# Nanobody contacts with an N(4)-acetylcytidine amidohydrolase

The starting design is a 123-residue nanobody that sits against N(4)-acetylcytidine amidohydrolase from Vibrio atlanticus, reaching across helices, loops and strands.

Target sequence: MTAPTTMTFFERFETDILSGKKTITIRDESERNYQPGSVVEVSTLEQGRVFCNLKIISVEPILFYDLGEFHAQQENMTLDVLKDVIQDIYPGISQLYVVSYELV

Starting binder: DVQLVESGGGLVQPGGSLRLSCVASGFKFRVSIIGWVRQAPGKGLEWVSDIDYGGSPSYADSVKGRFAISRDNAKNTLYLQMNRLKPEDTAVYYCARHSDLATSNKRKWYSIAGQGTQVTVSS

A model of the two together, with the target as the first chain:
């Protein structure tokens, strides 16, 4: 599998990424192939506007039931809302991937 | 089944205003990110605006300062106040439910379930 060289985020996360407040993203298996140490070009999903580059630090599996307050705060949600949103989008999902990154 | 029922469209002159409504059912509206997309004649879908669970809005550059999105979770209803309308705002407007938790490299991140509401801006 070829490591991705781009990453997209909803526009609502741009400020938090640029300020360093948002340092992770939660993805499903289809986006587990980011390579630690690589740099990705980041754009908004809505309009495709490039706004930064990120260095991938790690990609770690996490069980749905192990999601905690840190993950919820990173998504600007309460934990209960985060879990509800994930189950609405991915009914029955049990494993997700935490992609950690830093601005470069 | 998911239902999204749009209303409030019509014919207006340039500079006019309209308020669109979308009544939702069949899903947890309160925890959904929901918004508006539009389709001009002969064009693809264009993202217009969305609003998150906490009421924070986002807007396409082409509508910033003219459109205001809001939600009423008690009524399962999404609104779009459109001011200073221009001929280029002419389109069918659809209420669109966010289909992805995080970002993805996918081109289609919204689900449409309604018929839309026609907005025509013409002198």
């Amino acid at each position: 599998m070829t490591a991705p060289t781009t990453m997209t985020f909803f526009e609502r996360f741009e400020t938090d990424i640029l300020s360093g407040k948002k340092t992770i993203t939660i993805r499903d298996e289809s986006e587990r192939n980011y390579q630690p140490g690589s740099v990705v070009e980041v754009s908004t999903l809505e309009q495709g506007r490039v706004f930064c580059n990120l260095k991938i630090i790690s990609v770690e599996p996490i069980l749905f039931y192990d999601l905690g307050e840190f993950h919820a705060q990173q998504e600007n949600m309460t934990l209960d809302v985060l879990k509800d949103v994930i189950q609405d989008i991915y009914p029955g999902i049990s494993q997700l991937y935490v992609v950690s990154y830093e601005l470069v | 089944d998911v239902q999204l029922v749009e209303s409030g469209g019509g014919l207006v002159q340039p500079g006019g205003s309209l308020r669109l409504s979308c009544v939702a059912s069949g899903f947890k509206f309160r925890v959904s990110i929901i918004g508006w997309v539009r389709q001009a004649p002969g064009k693809g879908l264009e993202w217009v605006s969305d609003i998150d669970y906490g009421g924070s809005p986002s807007y396409a550059d082409s509508v910033k300062g003219r459109f205001a999105i809001s939600r009423d979770n008690a009524k399962n209803t999404l609104y779009l106040q459109m001011n200073r309308l221009k001929p280029e705002d002419t389109a069918v407007y659809y209420c669109a439910r966010h289909s992805d938790l995080a970002t993805s490299n996918k081109r289609k991140w919204y689900s449409i379930a309604g018929q839309g509401t026609q907005v025509t801006v013409s002198s």

All structures and binding effects here are computed judgments of a predicted interface, not measurements. Numbering is sequential along each chain rather than by an antibody scheme.

In the binder's CDR3 loop, D100 hydrogen-bonds to target Y90, L101 rests against target I86 and I89, and H98 and W109 meet target F10. Binder K28 and R97 form salt bridges with target D84 and D88, respectively. Each step mutates the incumbent, the best design so far.

## CDR3 and the surface around target Y90

Step 1 is L101F + Y110F. The leucine touches target I86 and I89, while the tyrosine has no stable partner. With both in place, the binder is predicted to underperform the starting design, which stays. No reliable pose emerges, so contacts cannot explain the loss.

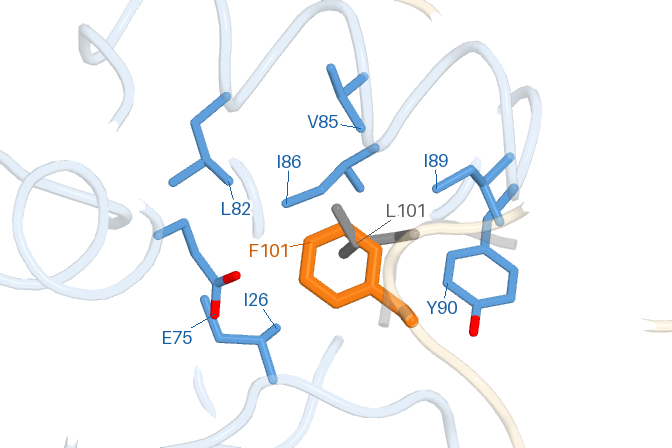
L101F beside target I86, I89 and Y90, with the old side chain gray, the new one orange and target residues blue. Throughout, dashed lines are the polar contacts of just the one model drawn; the text goes by what most predictions agree on, which may be fewer bonds.

Step 2, D100F + L101F, replaces the aspartate bonded to target Y90 and the same leucine. Predicted affinity rises sharply, and this becomes the incumbent. F100 lies against target E75, M77, L82, V85, I86 and Y90, while F101 reaches target I26, R27, D28, Y90, I93 and L96. Both make backbone hydrogen bonds to Y90. The rings probably bury a broad, largely hydrophobic surface, though neither can take the credit alone.

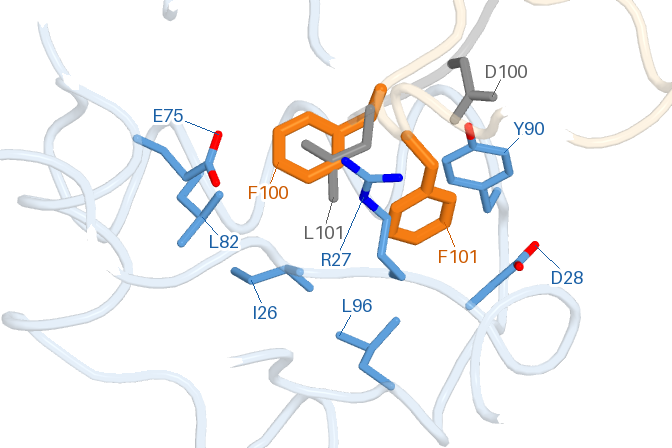
D100F + L101F among target I26, R27, E75, L82, Y90 and L96.

## Around target F10, R12 and D28

Step 3 is V31W + H98F + W109F. The valine contacts target V81 and V85, the histidine target F10, and the tryptophan target F10, L45 and E46. The computed binding outlook is strongly negative, and the set is dropped. The binder cannot be placed with confidence, leaving the cause open.

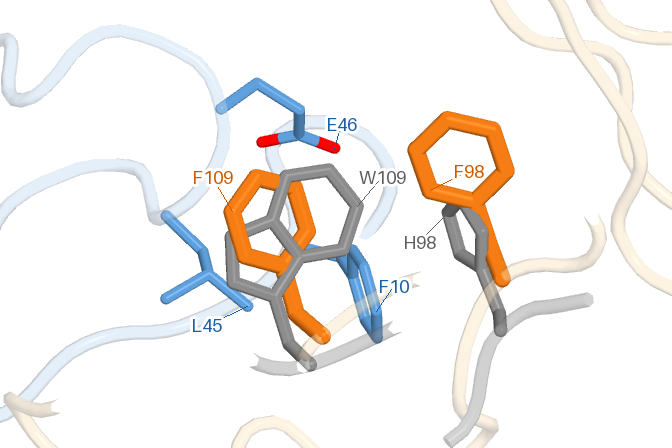
H98F + W109F near target F10, L45 and E46.

Step 4, K106R, changes a lysine with no lasting target contact. According to the structural model, binding decreases slightly, so the lysine stays. The arginine gains a salt bridge to target D28, but binder K28 and R97 lose backbone-mediated hydrogen bonds with target D88, which may outweigh it.

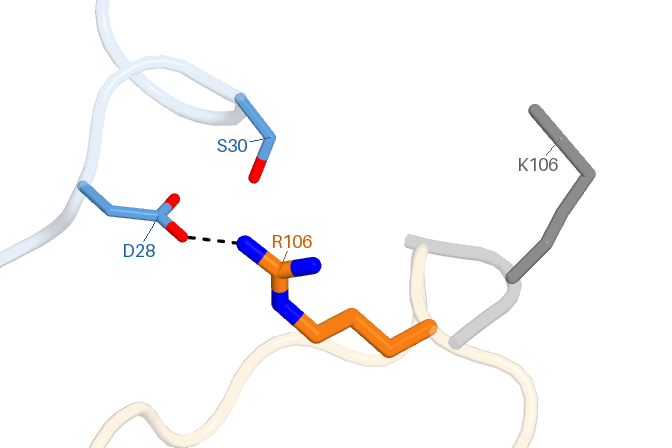
K106R beside target D28 and S30.

Step 5 is I33W + S99W + F100L. Binder I33 grazes target R12, S99 skims target F10, I89 and Y90, and F100 covers the patch around target L82. Once these mutations are made, the modelled interaction is badly undermined, and none is kept. W33 meets target R12 and W99 target I89, but L100 retains only M77 and V85 of that patch. The smaller side chain or the bulk added elsewhere could be responsible.

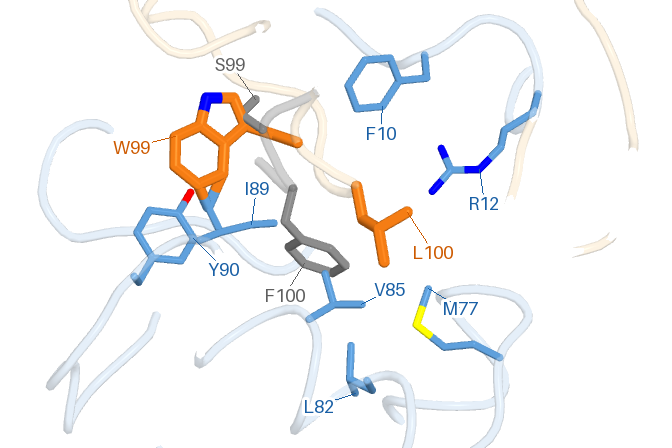
S99W + F100L among target R12, M77, V85, I89 and Y90.

Step 6 is A102D + R107K. The alanine touches target F9 and F10 and makes a backbone hydrogen bond to target T8; the arginine has no regular partner. The pair renders the binder far less sticky in the prediction and is discarded. The pose shifts, with D102 forming a salt bridge to target K22 but also approaching target E75, while K107 stays free. A carboxylate probably suits the alanine's aromatic surroundings poorly.

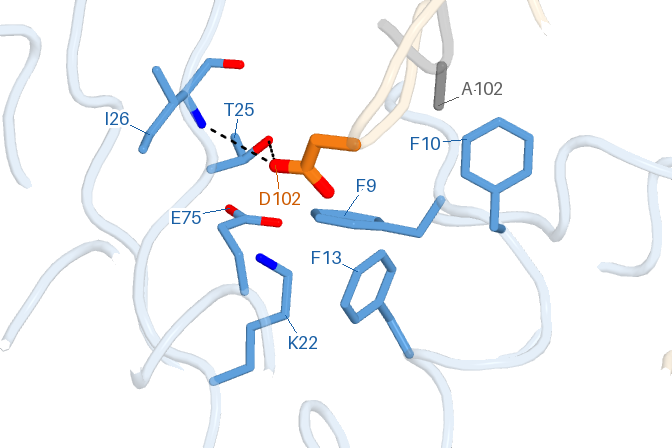
A102D with target F9, F10, K22 and E75, the old binder overlaid on the new pose.

Step 7, H98F + F100L + T103S, alters residues touching target F10, the L82 patch and E31, respectively. The variant is predicted to underperform the incumbent and is set aside. S103 hydrogen-bonds to target T8 and E31, but F98 loses target F10, L100 loses target Y90, and binder K28 loses its salt bridge. As in step 5, leucine seems to cover the patch less well, although neither step isolates it.

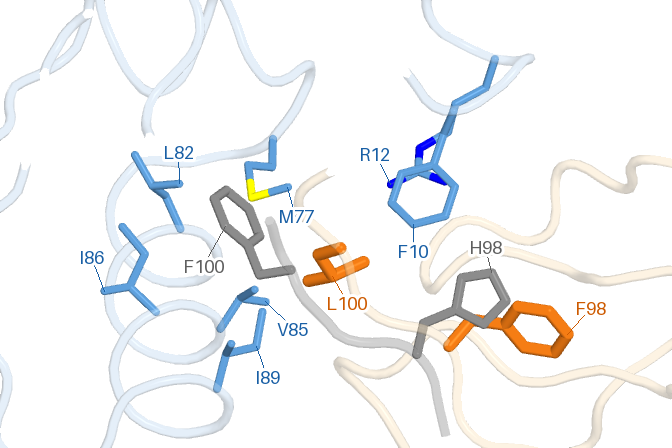
H98F + F100L near target F10, R12, V85 and I89.

## The target's V81 helix and the center of CDR3

Step 8 is V31Y + H98M, where the valine meets target V81 and V85 and the histidine target F10. Predicted affinity holds steady, and the incumbent stays. Y31 keeps target V81, while M98 only brushes target I89. The histidine's contact appears dispensable here, perhaps offset by new hydrogen bonds from binder S99 and S104.

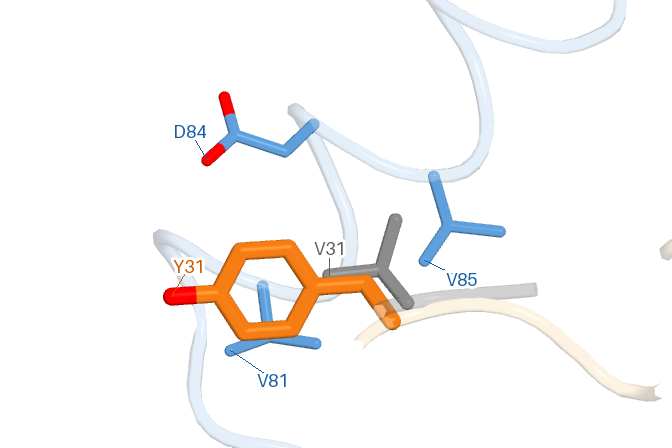
V31Y beside target V81, D84 and V85.

Step 9 is H98V + F101I + W109N. Binder H98 and W109 both touch target F10, and F101 occupies the site lined by target I26, Y90 and L96. The predicted outlook is strongly negative, so the set is rejected. No dependable pose is available to explain this, although every mutation removes an aromatic ring from the interface.

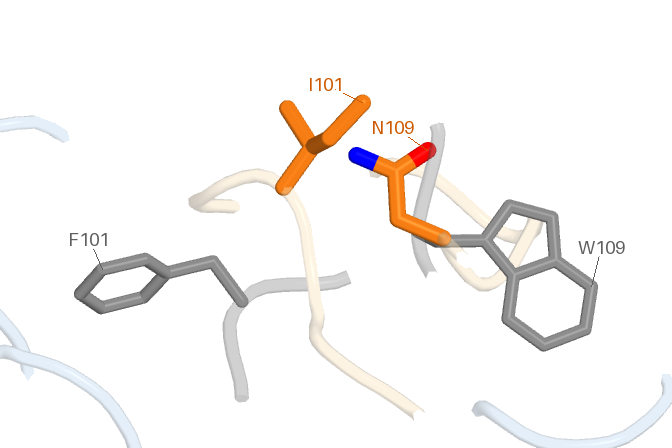
F101I + W109N, the old binder overlaid on the new pose, with no target residue near enough to draw.

Step 10 is V31I + A102P + K106R. The valine touches target V81 and V85, the alanine target T8, F9 and F10, and the lysine nothing consistently. According to the model, binding increases, making this the incumbent. I31 adds target D84, P102 keeps the alanine's contacts and adds target R27, and R106 rests on target S30. Proline may stiffen the loop in a suitable shape, and isoleucine may fit the helix more fully. K106R alone was slightly unfavorable, which points tentatively to the other two.

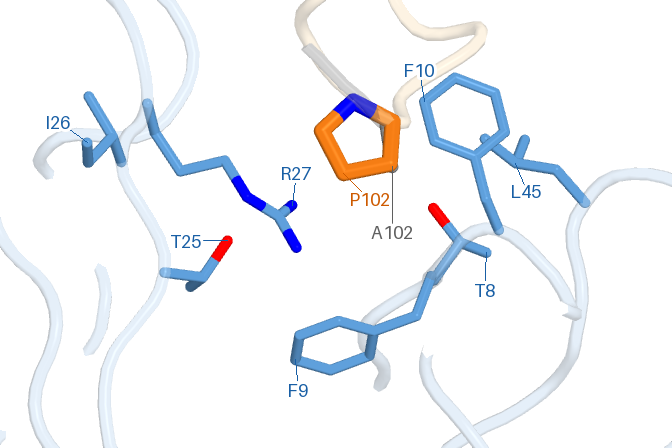
A102P among target T8, F9, F10 and R27.

Step 11 is K28H + F101L + P102T. The lysine contacts target D88, the phenylalanine fills the target's I26 site, and the proline adjoins target F9 and F10. Once these are made, the computed interaction is severely weakened, and the incumbent stands. The pose is too uncertain to assign a cause.

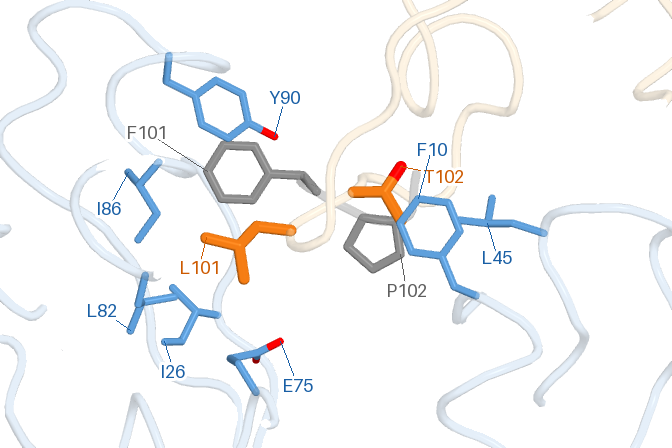
F101L + P102T near target F10, I26 and Y90.

Step 12 is F101L alone, replacing the ring that touches target I26, R27, D28, Y90, I93 and L96. It leaves the modelled binder far less sticky, so phenylalanine stays. Leucine keeps target I26 and Y90, including the backbone hydrogen bond, but loses the rest. Hydrophobicity alone seems insufficient, and the site probably needs the ring's reach and flat face.

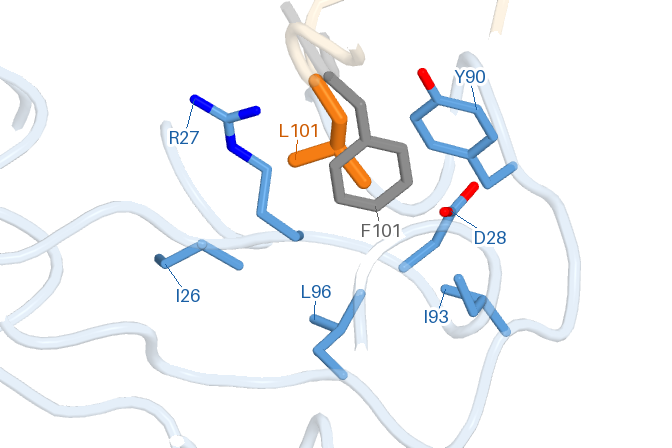
F101L among target I26, R27, D28, Y90, I93 and L96.

Step 13, K28N, replaces a lysine that lies against target D88 and shares a backbone hydrogen bond with it. With asparagine in place, the binder is predicted to match the incumbent, which is retained. The backbone bond survives, suggesting that the long, charged side chain adds little.

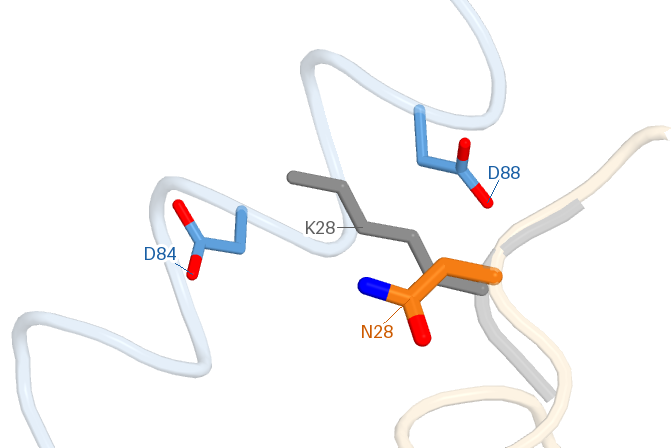
K28N beside target D84 and D88.

Step 14 is F101L + P102G + W109A. The phenylalanine fills the target's I26 site, the proline meets target F9, F10 and R27, and the tryptophan target F10, L45 and E46. Predicted affinity falls steeply, and nothing carries forward. In a shifted pose, L101 moves to the patch around target L82, G102 makes only glancing contacts, and A109 loses target E46. F101L could account for the loss by itself, and glycine may also loosen the loop.

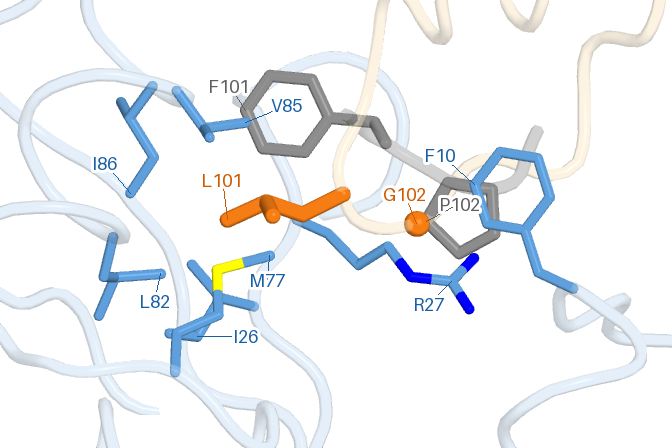
F101L + P102G with target F10, I26, M77 and L82, the old binder overlaid on the new pose.

## Target R12 and the L45 loop

Step 15, I33E, replaces an isoleucine lying against target R12. The computed outlook is slightly positive, and the variant becomes the incumbent. E33 forms a salt bridge with that arginine. It also sits near target E46, whose like charge may limit the gain.

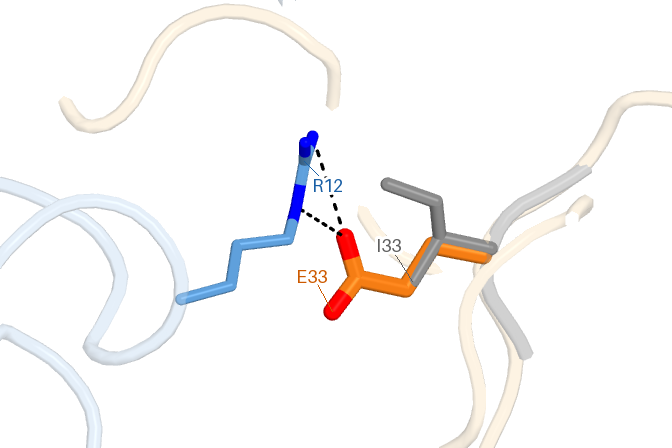
I33E beside target R12.

Step 16 is G54N + T103S + W109A. The glycine has no stable partner, the threonine touches target E31, and the tryptophan target F10, L45 and E46. According to the model, binding is essentially unaffected, and the incumbent remains. N54 grazes target N76, S103 grazes target L45, and A109 keeps only L45. New hydrogen bonds from binder R106 to the backbone of target L45 and E46 may compensate.

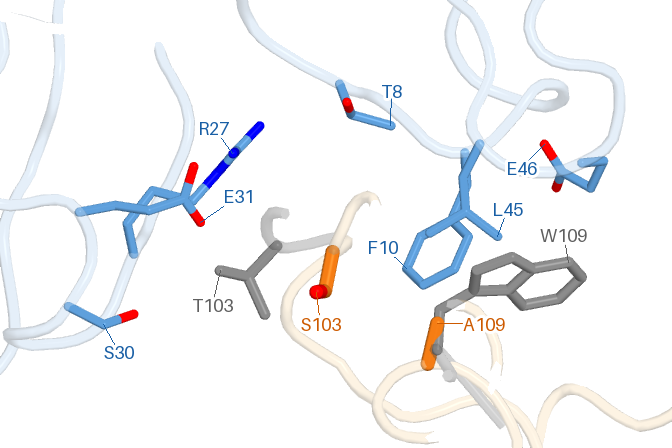
T103S + W109A near target F10, E31, L45 and E46.

Step 17, Y110F, removes the hydroxyl from a tyrosine with no persistent target contact. Once it is made, the predicted interaction is preserved, and the incumbent is kept. F110 likewise finds no partner. This hints that the loss in step 1 came from placing F101 beside D100, though the backgrounds differ.

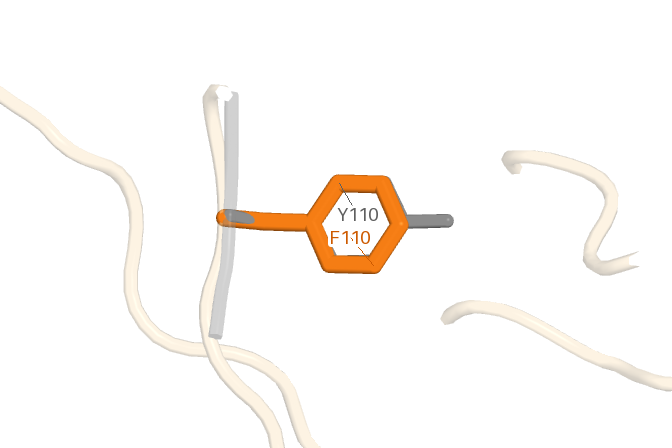
Y110F, with no target residue near enough to draw.

## The whole interface

The best design comes from step 15 and carries V31I + I33E + D100F + L101F + A102P + K106R. Its interface is confidently modelled, and it is predicted to bind far better than the start.

Final binder: DVQLVESGGGLVQPGGSLRLSCVASGFKFRISEIGWVRQAPGKGLEWVSDIDYGGSPSYADSVKGRFAISRDNAKNTLYLQMNRLKPEDTAVYYCARHSFFPTSNRRKWYSIAGQGTQVTVSS

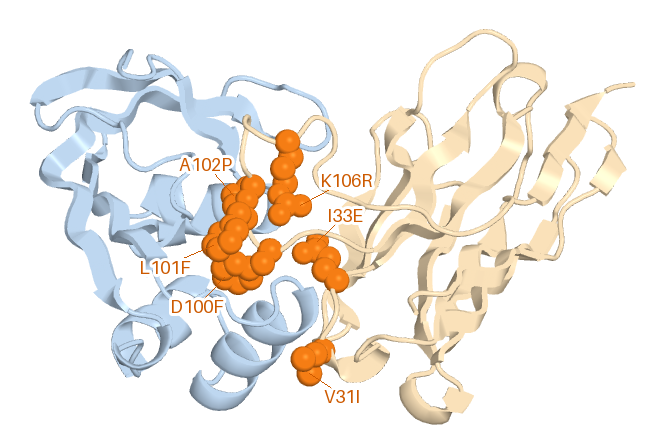
The final complex, with the target pale blue, the binder pale orange and side chains that differ from the start as orange spheres.

The predictions favor adjacent phenylalanines at binder positions 100 and 101, covering the target's L82 patch and I26 site while making backbone hydrogen bonds to target Y90. The evidence for the ring is most direct at 101. Around this core, they favor a compact nonpolar residue such as proline at 102, a branched hydrophobic residue at 31 and, modestly, glutamate at 33 facing target R12. Binder positions 28, 98, 103, 109 and 110 each tolerate at least one substitution, some only tested in combination.

The predictions argue against shrinking either central ring to an aliphatic side chain. Less certainly, they disfavor aspartate at 102 and added tryptophans at 31, 33 or 99, all tried only alongside other mutations. A new salt bridge is no guarantee of a predicted gain when hydrogen bonds elsewhere are lost.